# Editing a nanobody against a 4Fe-4S ferredoxin

The target, a 4Fe-4S ferredoxin from the TACK group of archaea: MIASGKALLTQRIKVSRGEIHIIDERCKQCRLCIELCPKEVLQESEKVNEKGYHLPEVIEKPEEGKICVACGICEIACPEYAIWVKEKKKNHQNGEINGKSSSNR

The starting nanobody: QVQLQESGGGLVQAGGSLRLSCAASGSTSGILYMDWDRQAPGKQRELVATILYNGLKRYADSVKGRFTISRDNAKNTVYLQMNSLKPEDTAVYYCNARQLEPDGSNYSYWGQGTQVTVSS

The predicted pose of the binder on its target:
Amino acid sequence: MIASGKALLTQRIKVSRGEIHIIDERCKQCRLCIELCPKEVLQESEKVNEKGYHLPEVIEKPEEGKICVACGICEIACPEYAIWVKEKKKNHQNGEINGKSSSNR
Amino acid sequence: QVQLQESGGGLVQAGGSLRLSCAASGSTSGILYMDWDRQAPGKQRELVATILYNGLKRYADSVKGRFTISRDNAKNTVYLQMNSLKPEDTAVYYCNARQLEPDGSNYSYWGQGTQVTVSS
């Protein structure tokens, strides 16, 4: 048996864009989302929530490749569940599955 | 490409322990996090535990205090130590990795799964 037991699922996303959502009053300024974002699209802002915590903000710079690709690490890292990512609609359909949009991280 | 190989499943009595392993091989740079998910017959797959590339760990509420995820970076292997097992932990356990490549593509890879059966 040459190819037995292999269950490799590859989600082929040629360009995937994500939309980052922040629930202001849950944020406690831990900075994990900022430090862990591999595309560097998050930074600390001057805005504060009602508890005095500085919120993250989204700053994309497409010309530098700093765009959200919906990898989900910011959502996973946030201990307060204050940030989550929604996959945007794709205009290319080369993938076998239309972007993984389920809540399984 | 990344390949994932789970091992360590089996049959155990309630209250017992098992340790699952997930070895990653191939082009493993750019892995952002690795998960253990599980799926019982007739149920949806659910996240059990995650370890991020910086070592941060996250757990489902149903397993907190009983399960521990860990990583051996030299072996590219993630472990799930499962203690105080209950019949409701019976499922196929899957290893998953999320990888970001330099060109901006990101991928999920899934292992074949390993069966865990907890008898009362």
């Amino acid at each position: 048996m040459i190819a037995s037991g292999k269950a490799l699922l590859t989600q082929r996303i040629k360009v995937s864009r994500g939309e980052i959502h922040i629930i202001d009053e849950r944020c406690k300024q831990c900075r994990l989302c900022i430090e862990l974002c591999p595309k560097e699209v998050l930074q600390e802002s001057e805005k504060v929530n009602e508890k005095g915590y500085h919120l993250p903000e989204v700053i994309e710079k497409p010309e530098e490749g700093k765009i959200c690709v919906a990898c989900g690490i910011c959502e996973i890292a946030c201990p307060e569940y204050a940030i989550w990512v929604k996959e945007k609609k794709k205009n290319h359909q080369n993938g076998e599955i239309n972007g993984k949009s389920s809540s399984n991280r | 490409q990344v390949q994932l190989q789970e091992s360590g499943g089996g049959l155990v009595q309630a209250g017992g322990s098992l340790r699952l392993s997930c070895a990653a091989s191939g082009s493993t740079s750019g892995i952002l996090y690795m998960d253990w998910d599980r799926q019982a017959p007739g149920k949806q797959r659910e996240l059990v535990a995650t370890i991020l590339y910086n070592g941060l760990k996250r757990y489902a509420d149903s397993v907190k205090g009983r399960f521990t995820i860990s990583r051996d970076n030299a072996k590219n292997t993630v472990y799930l130590q499962m203690n105080s097992l209950k019949p409701e932990d019976t499922a196929v356990y899957y290893c998953n990795a999320r990888q970001l490549e330099p060109d901006g593509s990101n991928y999920s890879y899934w292992g074949q799964g390993t069966q865990v059966t907890v008898s009362s």

The nanobody initially sits against target Leu36, Pro38 and the stretch from Val69 to Ala77, with CDR3 reaching Arg12. Numbering is sequential along each chain, not by an antibody scheme. Every structure and outcome here is a computer prediction, not a laboratory finding. Each variant is built from and compared with the reference, the best design so far.

## Y33R

How does Y33R stack up against the reference in predicted binding? Roughly level, so it is not kept. Like the CDR1 tyrosine, arginine hydrogen-bonds to the backbone of target Cys71 and rests against Ile73 and Ile76. It adds a bond to target Gly72, but CDR2 loses contact with target Leu36.

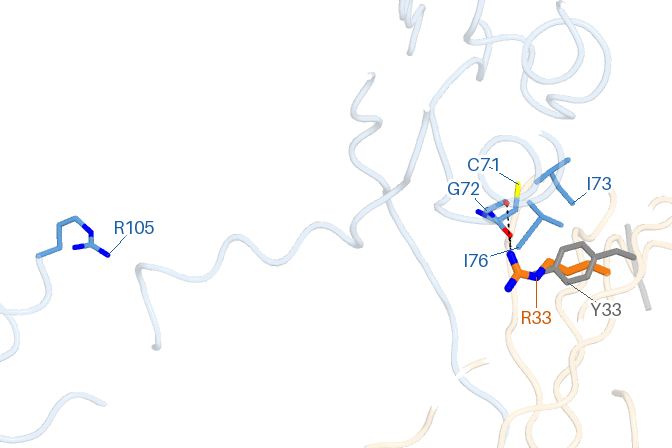
Y33R beside target Cys71, Gly72, Ile73 and Ile76, with the old side chain gray, the new one orange and target residues blue. Only one of the repeated predictions is pictured each time, with dashes for its possible hydrogen bonds; the text goes by what most predictions agree on, which may be fewer bonds.

## N106W

Is N106W predicted to be a poorer binder? Yes, far poorer. This CDR3 position keeps its hydrogen bond to target Val69 and now covers Ala70 and Cys71, but binder Arg98 loses its hold on those two residues. The bulky ring may crowd it out.

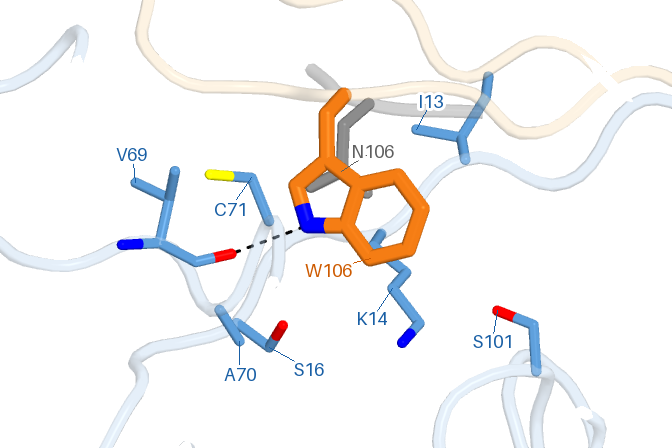
N106W near target Val69, Ala70 and Cys71.

## Y33K/N54S/G104F

What is Y33K/N54S/G104F likely to do to binding? Likely diminish it sharply. Binder Tyr33 bonded to target Cys71, Asn54 met target Leu36, and Gly104 grazed target Lys39 and Val69. The variant cannot be placed reliably, and no single edit can be blamed.

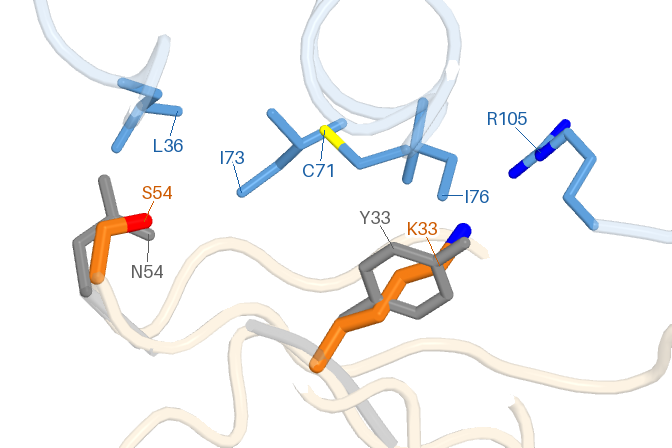
Y33K/N54S laid onto the reference pose, near target Leu36, Cys71 and Ile73.

## S108V

How does S108V compare in modelled binding? About even, so the reference stays. The CDR3 serine only brushes target Gln11, and valine only brushes Gln11 and Ile13, apparently too lightly to matter.

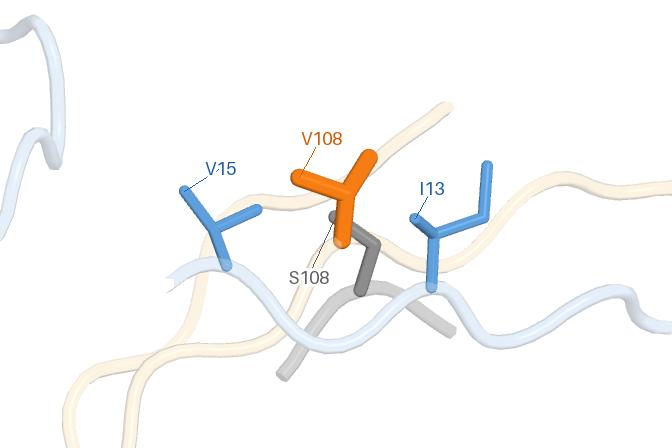
S108V near target Ile13 and Val15.

## Y33S/R98K/Y107W

Is Y33S/R98K/Y107W expected to bind more weakly? Yes, much more weakly. Binder Trp107 spreads from target Arg12 onto Ile13 and Lys14, but Ser33 and Lys98 give up hydrogen bonds to the backbone of target Cys71 and Ala70. Those losses plausibly outweigh the added surface.

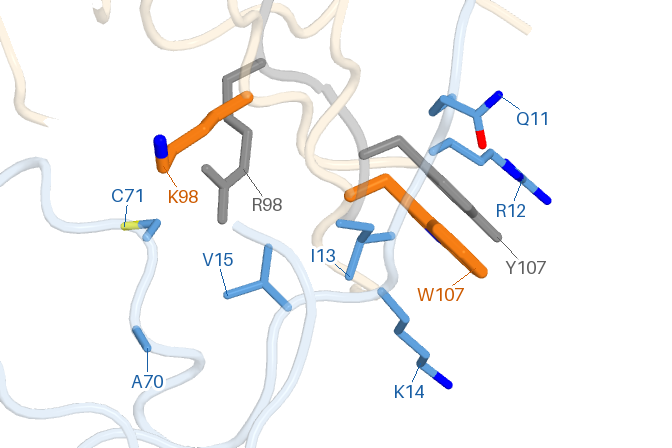
R98K/Y107W near target Arg12, Ile13, Lys14, Ala70 and Cys71.

## L32F/T50P/Y107R

What effect is L32F/T50P/Y107R likely to have? Likely a large loss of binding. The original residues met target Pro38 and Cys71, Ile76, and Arg12, respectively, and no dependable pose remains. Proline could distort the binder's strand, and arginine could repel target Arg12, but neither is tested alone.

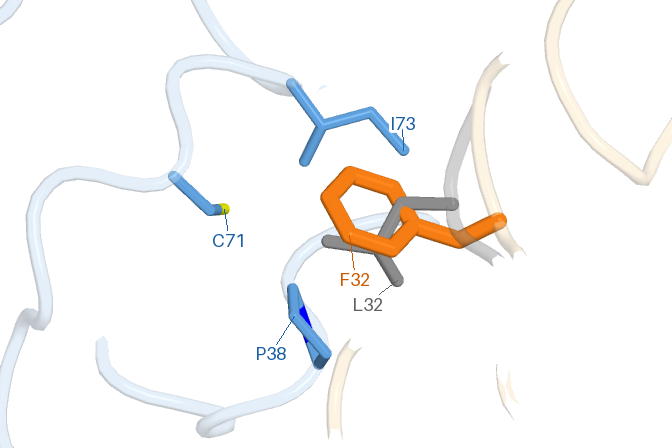
L32F laid onto the reference pose, near target Pro38, Cys71 and Ile73.

## Y53S/L100I/S108P

Where does Y53S/L100I/S108P stand in predicted binding? Far behind the reference. Binder Ile100 keeps leucine's contact with target Pro38, but Ser53 hardly reaches target Leu36 and Ile73, where tyrosine rested. Pro108 makes no lasting contact, and the pose shifts, perhaps because proline constrains CDR3.

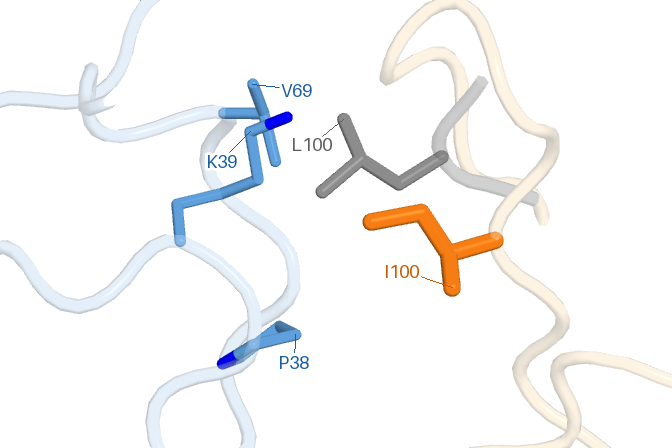
L100I near target Pro38, Lys39 and Val69.

## R58L/L100V/Y107H

Is R58L/L100V/Y107H a poorer binder in the model? Yes, by a wide margin. Leucine cannot supply the hydrogen bond from binder Arg58 to target Ala77, and the side chains facing target Pro38 and Arg12 both shrink. With no trustworthy pose, the cause stays open.

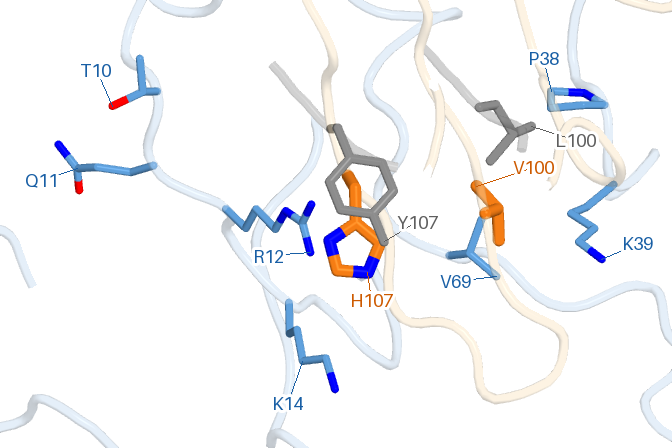
L100V/Y107H near target Arg12, Pro38, Lys39 and Val69.

## R98E

What is R98E likely to do to binding? Likely weaken it greatly. The CDR3 glutamate still touches target Cys71 but cannot donate arginine's hydrogen bond to the Ala70 backbone. Binder Arg58 trades its bond to target Ala77 for bonds to Cys78 and Tyr81, which apparently do not compensate.

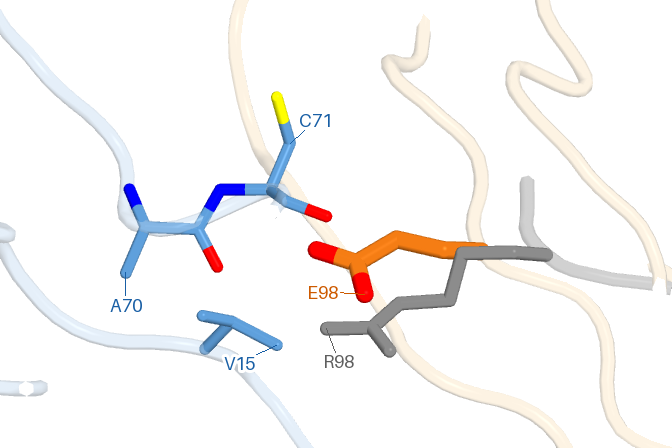
R98E near target Val15, Ala70 and Cys71.

## L32G

How does L32G fare in predicted binding? Far worse, with no reliable placement on the target. Glycine removes the CDR1 side chain that lay against target Pro38 and Cys71, probably costing hydrophobic contact and loosening the loop.

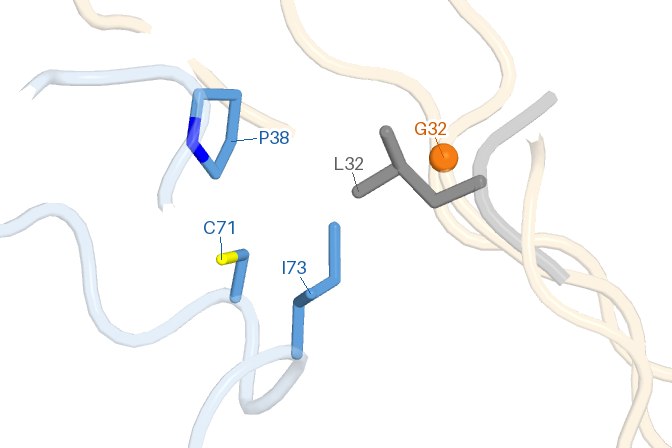
L32G near target Pro38, Cys71 and Ile73.

## L100V

Is L100V predicted to bind less well? No, about equally, and the reference stays. The shorter CDR3 side chain exchanges target Pro38 for Val69, seemingly one nonpolar contact for another.

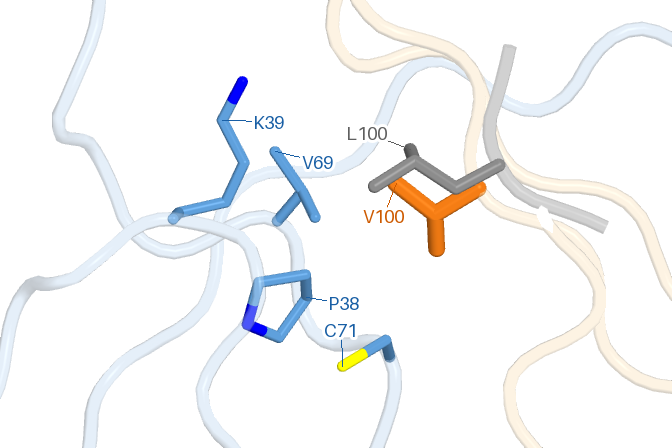
L100V near target Pro38, Lys39 and Val69.

## Y53F/S105N/N106L

What is Y53F/S105N/N106L likely to do to binding? Likely enhance it, and this variant becomes the reference. Binder Leu106 replaces asparagine's bond to target Val69 with a backbone-to-backbone bond to Val15, and nestles against Val15, Val69 and Cys71. Binder Asn105 engages target Lys14 more fully than serine did, while Phe53 loses target Ile73 and only skims Leu36. Leucine suits this hydrophobic patch, though the edits share the credit.

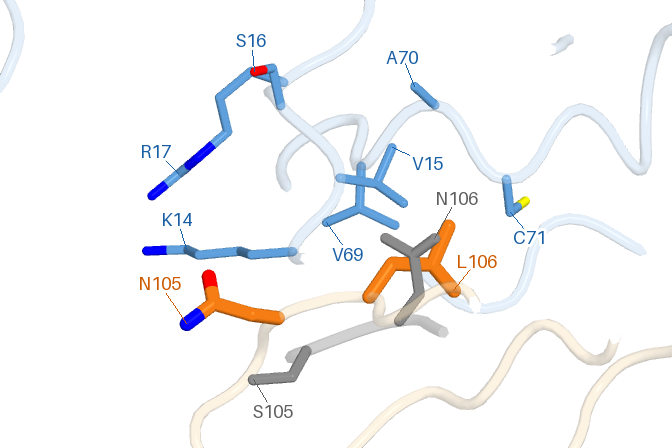
S105N/N106L near target Lys14, Val15, Val69 and Cys71.

## N105W

How does N105W stack up in predicted binding? Ahead, so it is carried forward. Asparagine lay against target Lys14 alone, whereas tryptophan also reaches Arg17, Ile67 and Val69. Its broad ring probably suits both the hydrophobic residues and the long stems of the basic ones.

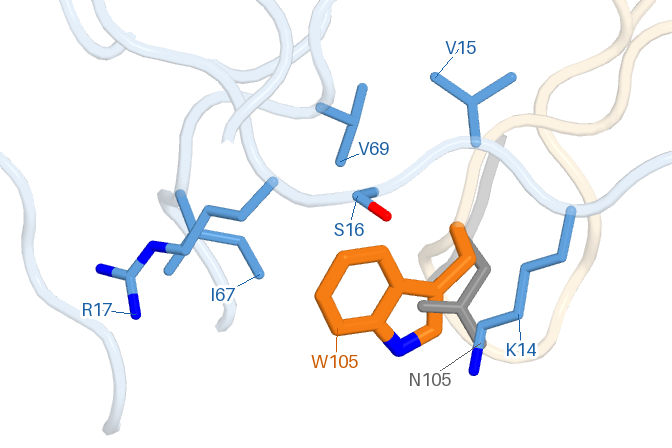
N105W near target Lys14, Arg17, Ile67 and Val69.

## R98I

Is R98I expected to be a poorer binder? Yes, far poorer. In this reference binder Arg98 has no persistent target contact, and neither does isoleucine, so direct contacts do not explain the result. Binder Leu4 and Leu56 lose contacts with target Thr10 and Ala77, suggesting that arginine helps position the binder indirectly.

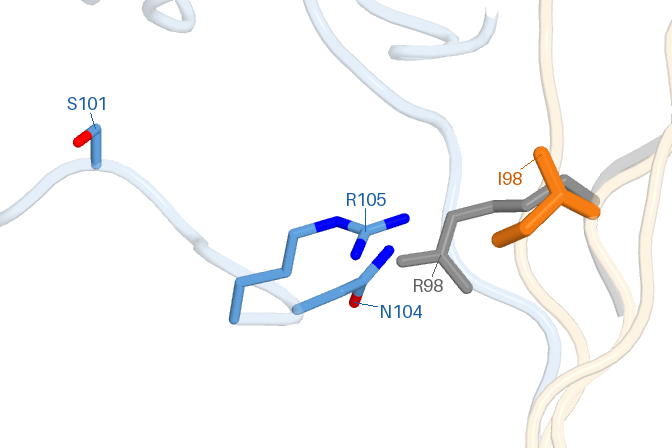
R98I near target Ser101, Asn104 and Arg105.

## L100E

What is L100E likely to do to binding? Likely reduce it severely. Leucine in this reference lies against target Lys39, and glutamate forms a salt bridge with it instead. An exposed ion pair may not repay the lost nonpolar contact.

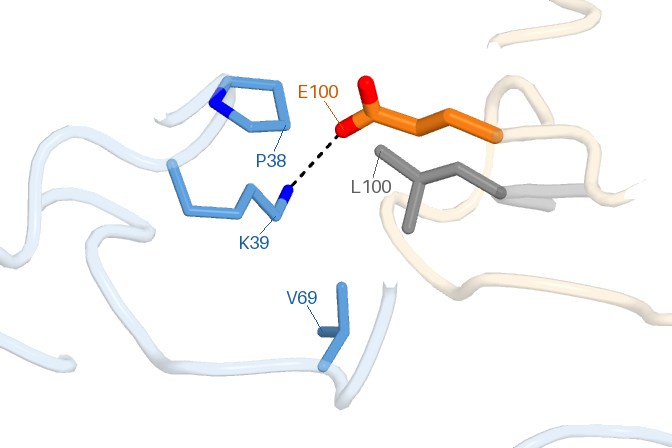
L100E near target Pro38, Lys39 and Val69.

## W105D/L106V/S108A

How does W105D/L106V/S108A compare in modelled binding? Far behind. Binder Val106 and Ala108 keep the backbone bonds to target Val15 and Ile13. Binder Asp105 forms a salt bridge with target Lys14 but abandons Arg17, Ile67 and Val69, a plausible though unisolated cause.

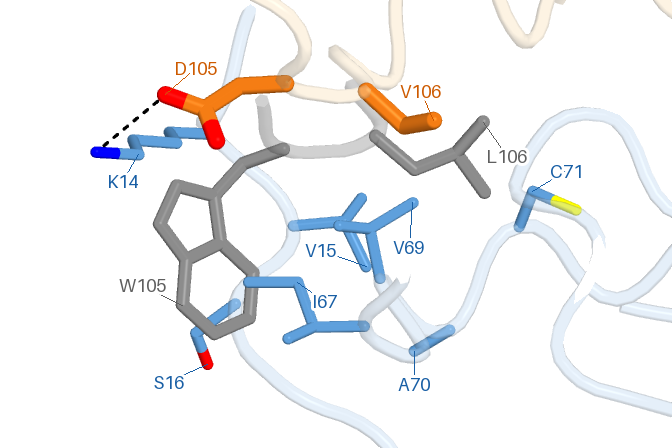
W105D/L106V near target Lys14, Val15, Ile67 and Val69.

## N96Y/L106M/Y107D

Is N96Y/L106M/Y107D predicted to bind more weakly? Yes, much more weakly. Binder Tyr96 gains a contact with target Arg105, and Asp107 pairs with target Arg12 while losing Lys14. The pose shifts: the backbone bond at binder position 106 moves from target Val15 to Ile13, and binder Leu4 releases target Thr10. CDR3 may have slipped out of register.

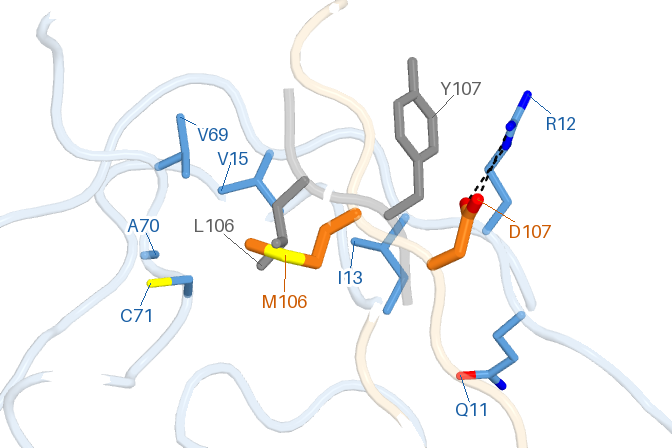
L106M/Y107D near target Arg12, Ile13, Val15 and Cys71.

## Y33R

What is Y33R likely to do on the current reference? Likely improve binding, and it is kept. Arginine retains the bond to the backbone of target Cys71 but gives up tyrosine's nonpolar contacts with Cys71, Ile73 and Ile76, while binder Phe53 settles against target Ile73. The contacts do not clearly explain the gain. This edit was neutral earlier, so its value seems to depend on the surrounding design.

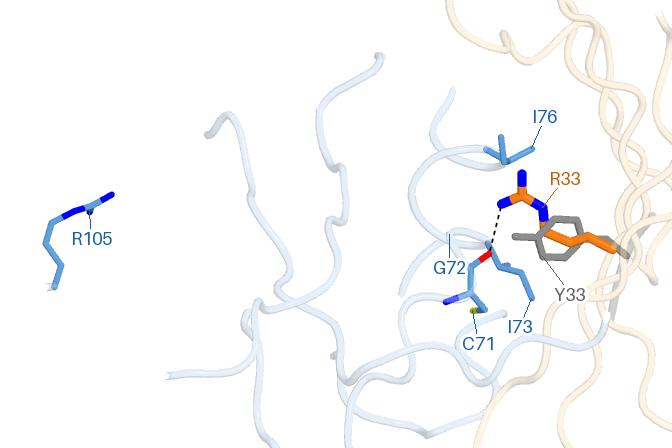
Y33R near target Cys71, Gly72, Ile73 and Ile76.

## L52V/W105Q/Y109E

Where does L52V/W105Q/Y109E stand in predicted binding? Behind, so the reference stays. Binder Val52 keeps leucine's contacts with target Ile73 and Ile76. Binder Gln105 bonds to target Val15 but loses Arg17 and Ile67, and Glu109 replaces tyrosine's hydrogen bond to target Arg12 with a salt bridge. Backbone bonds to target Thr10, Gln11 and Lys39 disappear, probably offsetting the polar gains.

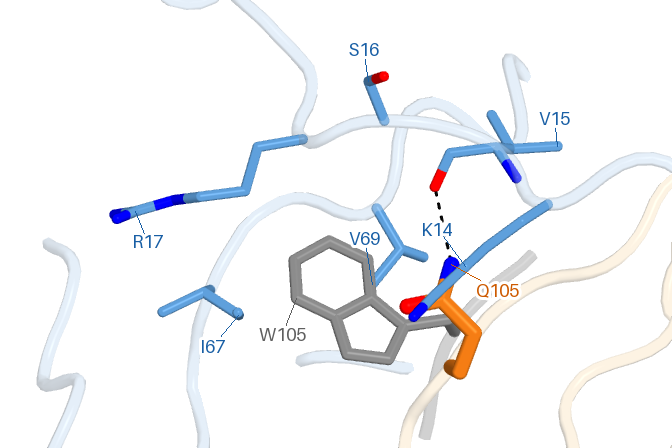
W105Q near target Lys14, Val15, Arg17 and Ile67.

## The resulting design

The best design carries Y33R/Y53F/S105W/N106L relative to the start. It is predicted to bind far better, with a confidently modelled interface.

Its sequence: QVQLQESGGGLVQAGGSLRLSCAASGSTSGILRMDWDRQAPGKQRELVATILFNGLKRYADSVKGRFTISRDNAKNTVYLQMNSLKPEDTAVYYCNARQLEPDGWLYSYWGQGTQVTVSS

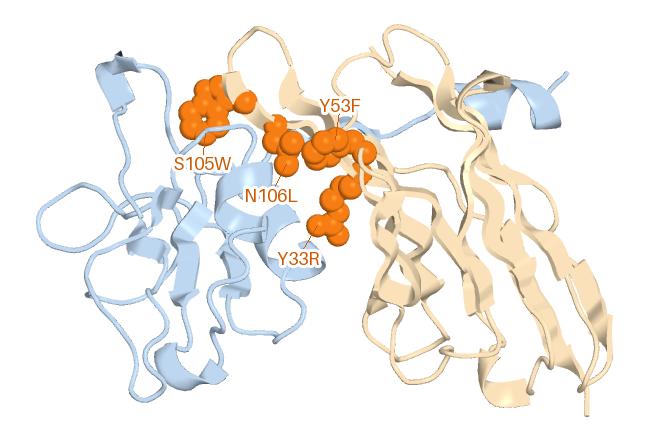
The final complex, with the target pale blue, the binder pale orange and the side chains that differ from the start as orange spheres.

## What this target wants

The predictions favor a binder that runs alongside the target's strand, with the backbones of binder Leu106, Ser108 and Trp110 bonded to target Val15, Ile13 and Gln11. Binder position 105 does best with a large aromatic covering target Lys14, Arg17 and Ile67. Position 106 suits a medium hydrophobic side chain against target Val15, Val69 and Cys71, and binder Tyr107 and Tyr109 lie against target Arg12.

Elsewhere, the models favor leucine at binder position 32, against target Pro38, Cys71 and Ile73, and a long hydrogen-bond donor at 33, preferably arginine in the final design, reaching the Cys71 backbone. Binder Leu52 and Phe53 supply nonpolar cover for target Ile73, Arg58 bonds to the backbone of target Ile76 and Cys78, and position 100 prefers to stay aliphatic.

The predictions argue against reducing binder Leu32 to glycine, placing tryptophan at 106, or replacing Arg98, even when it appears idle. They also discourage trading nonpolar contact for charge: every variant that placed an acid against target Arg12, Lys14 or Lys39 gained a salt bridge yet was predicted to bind less well.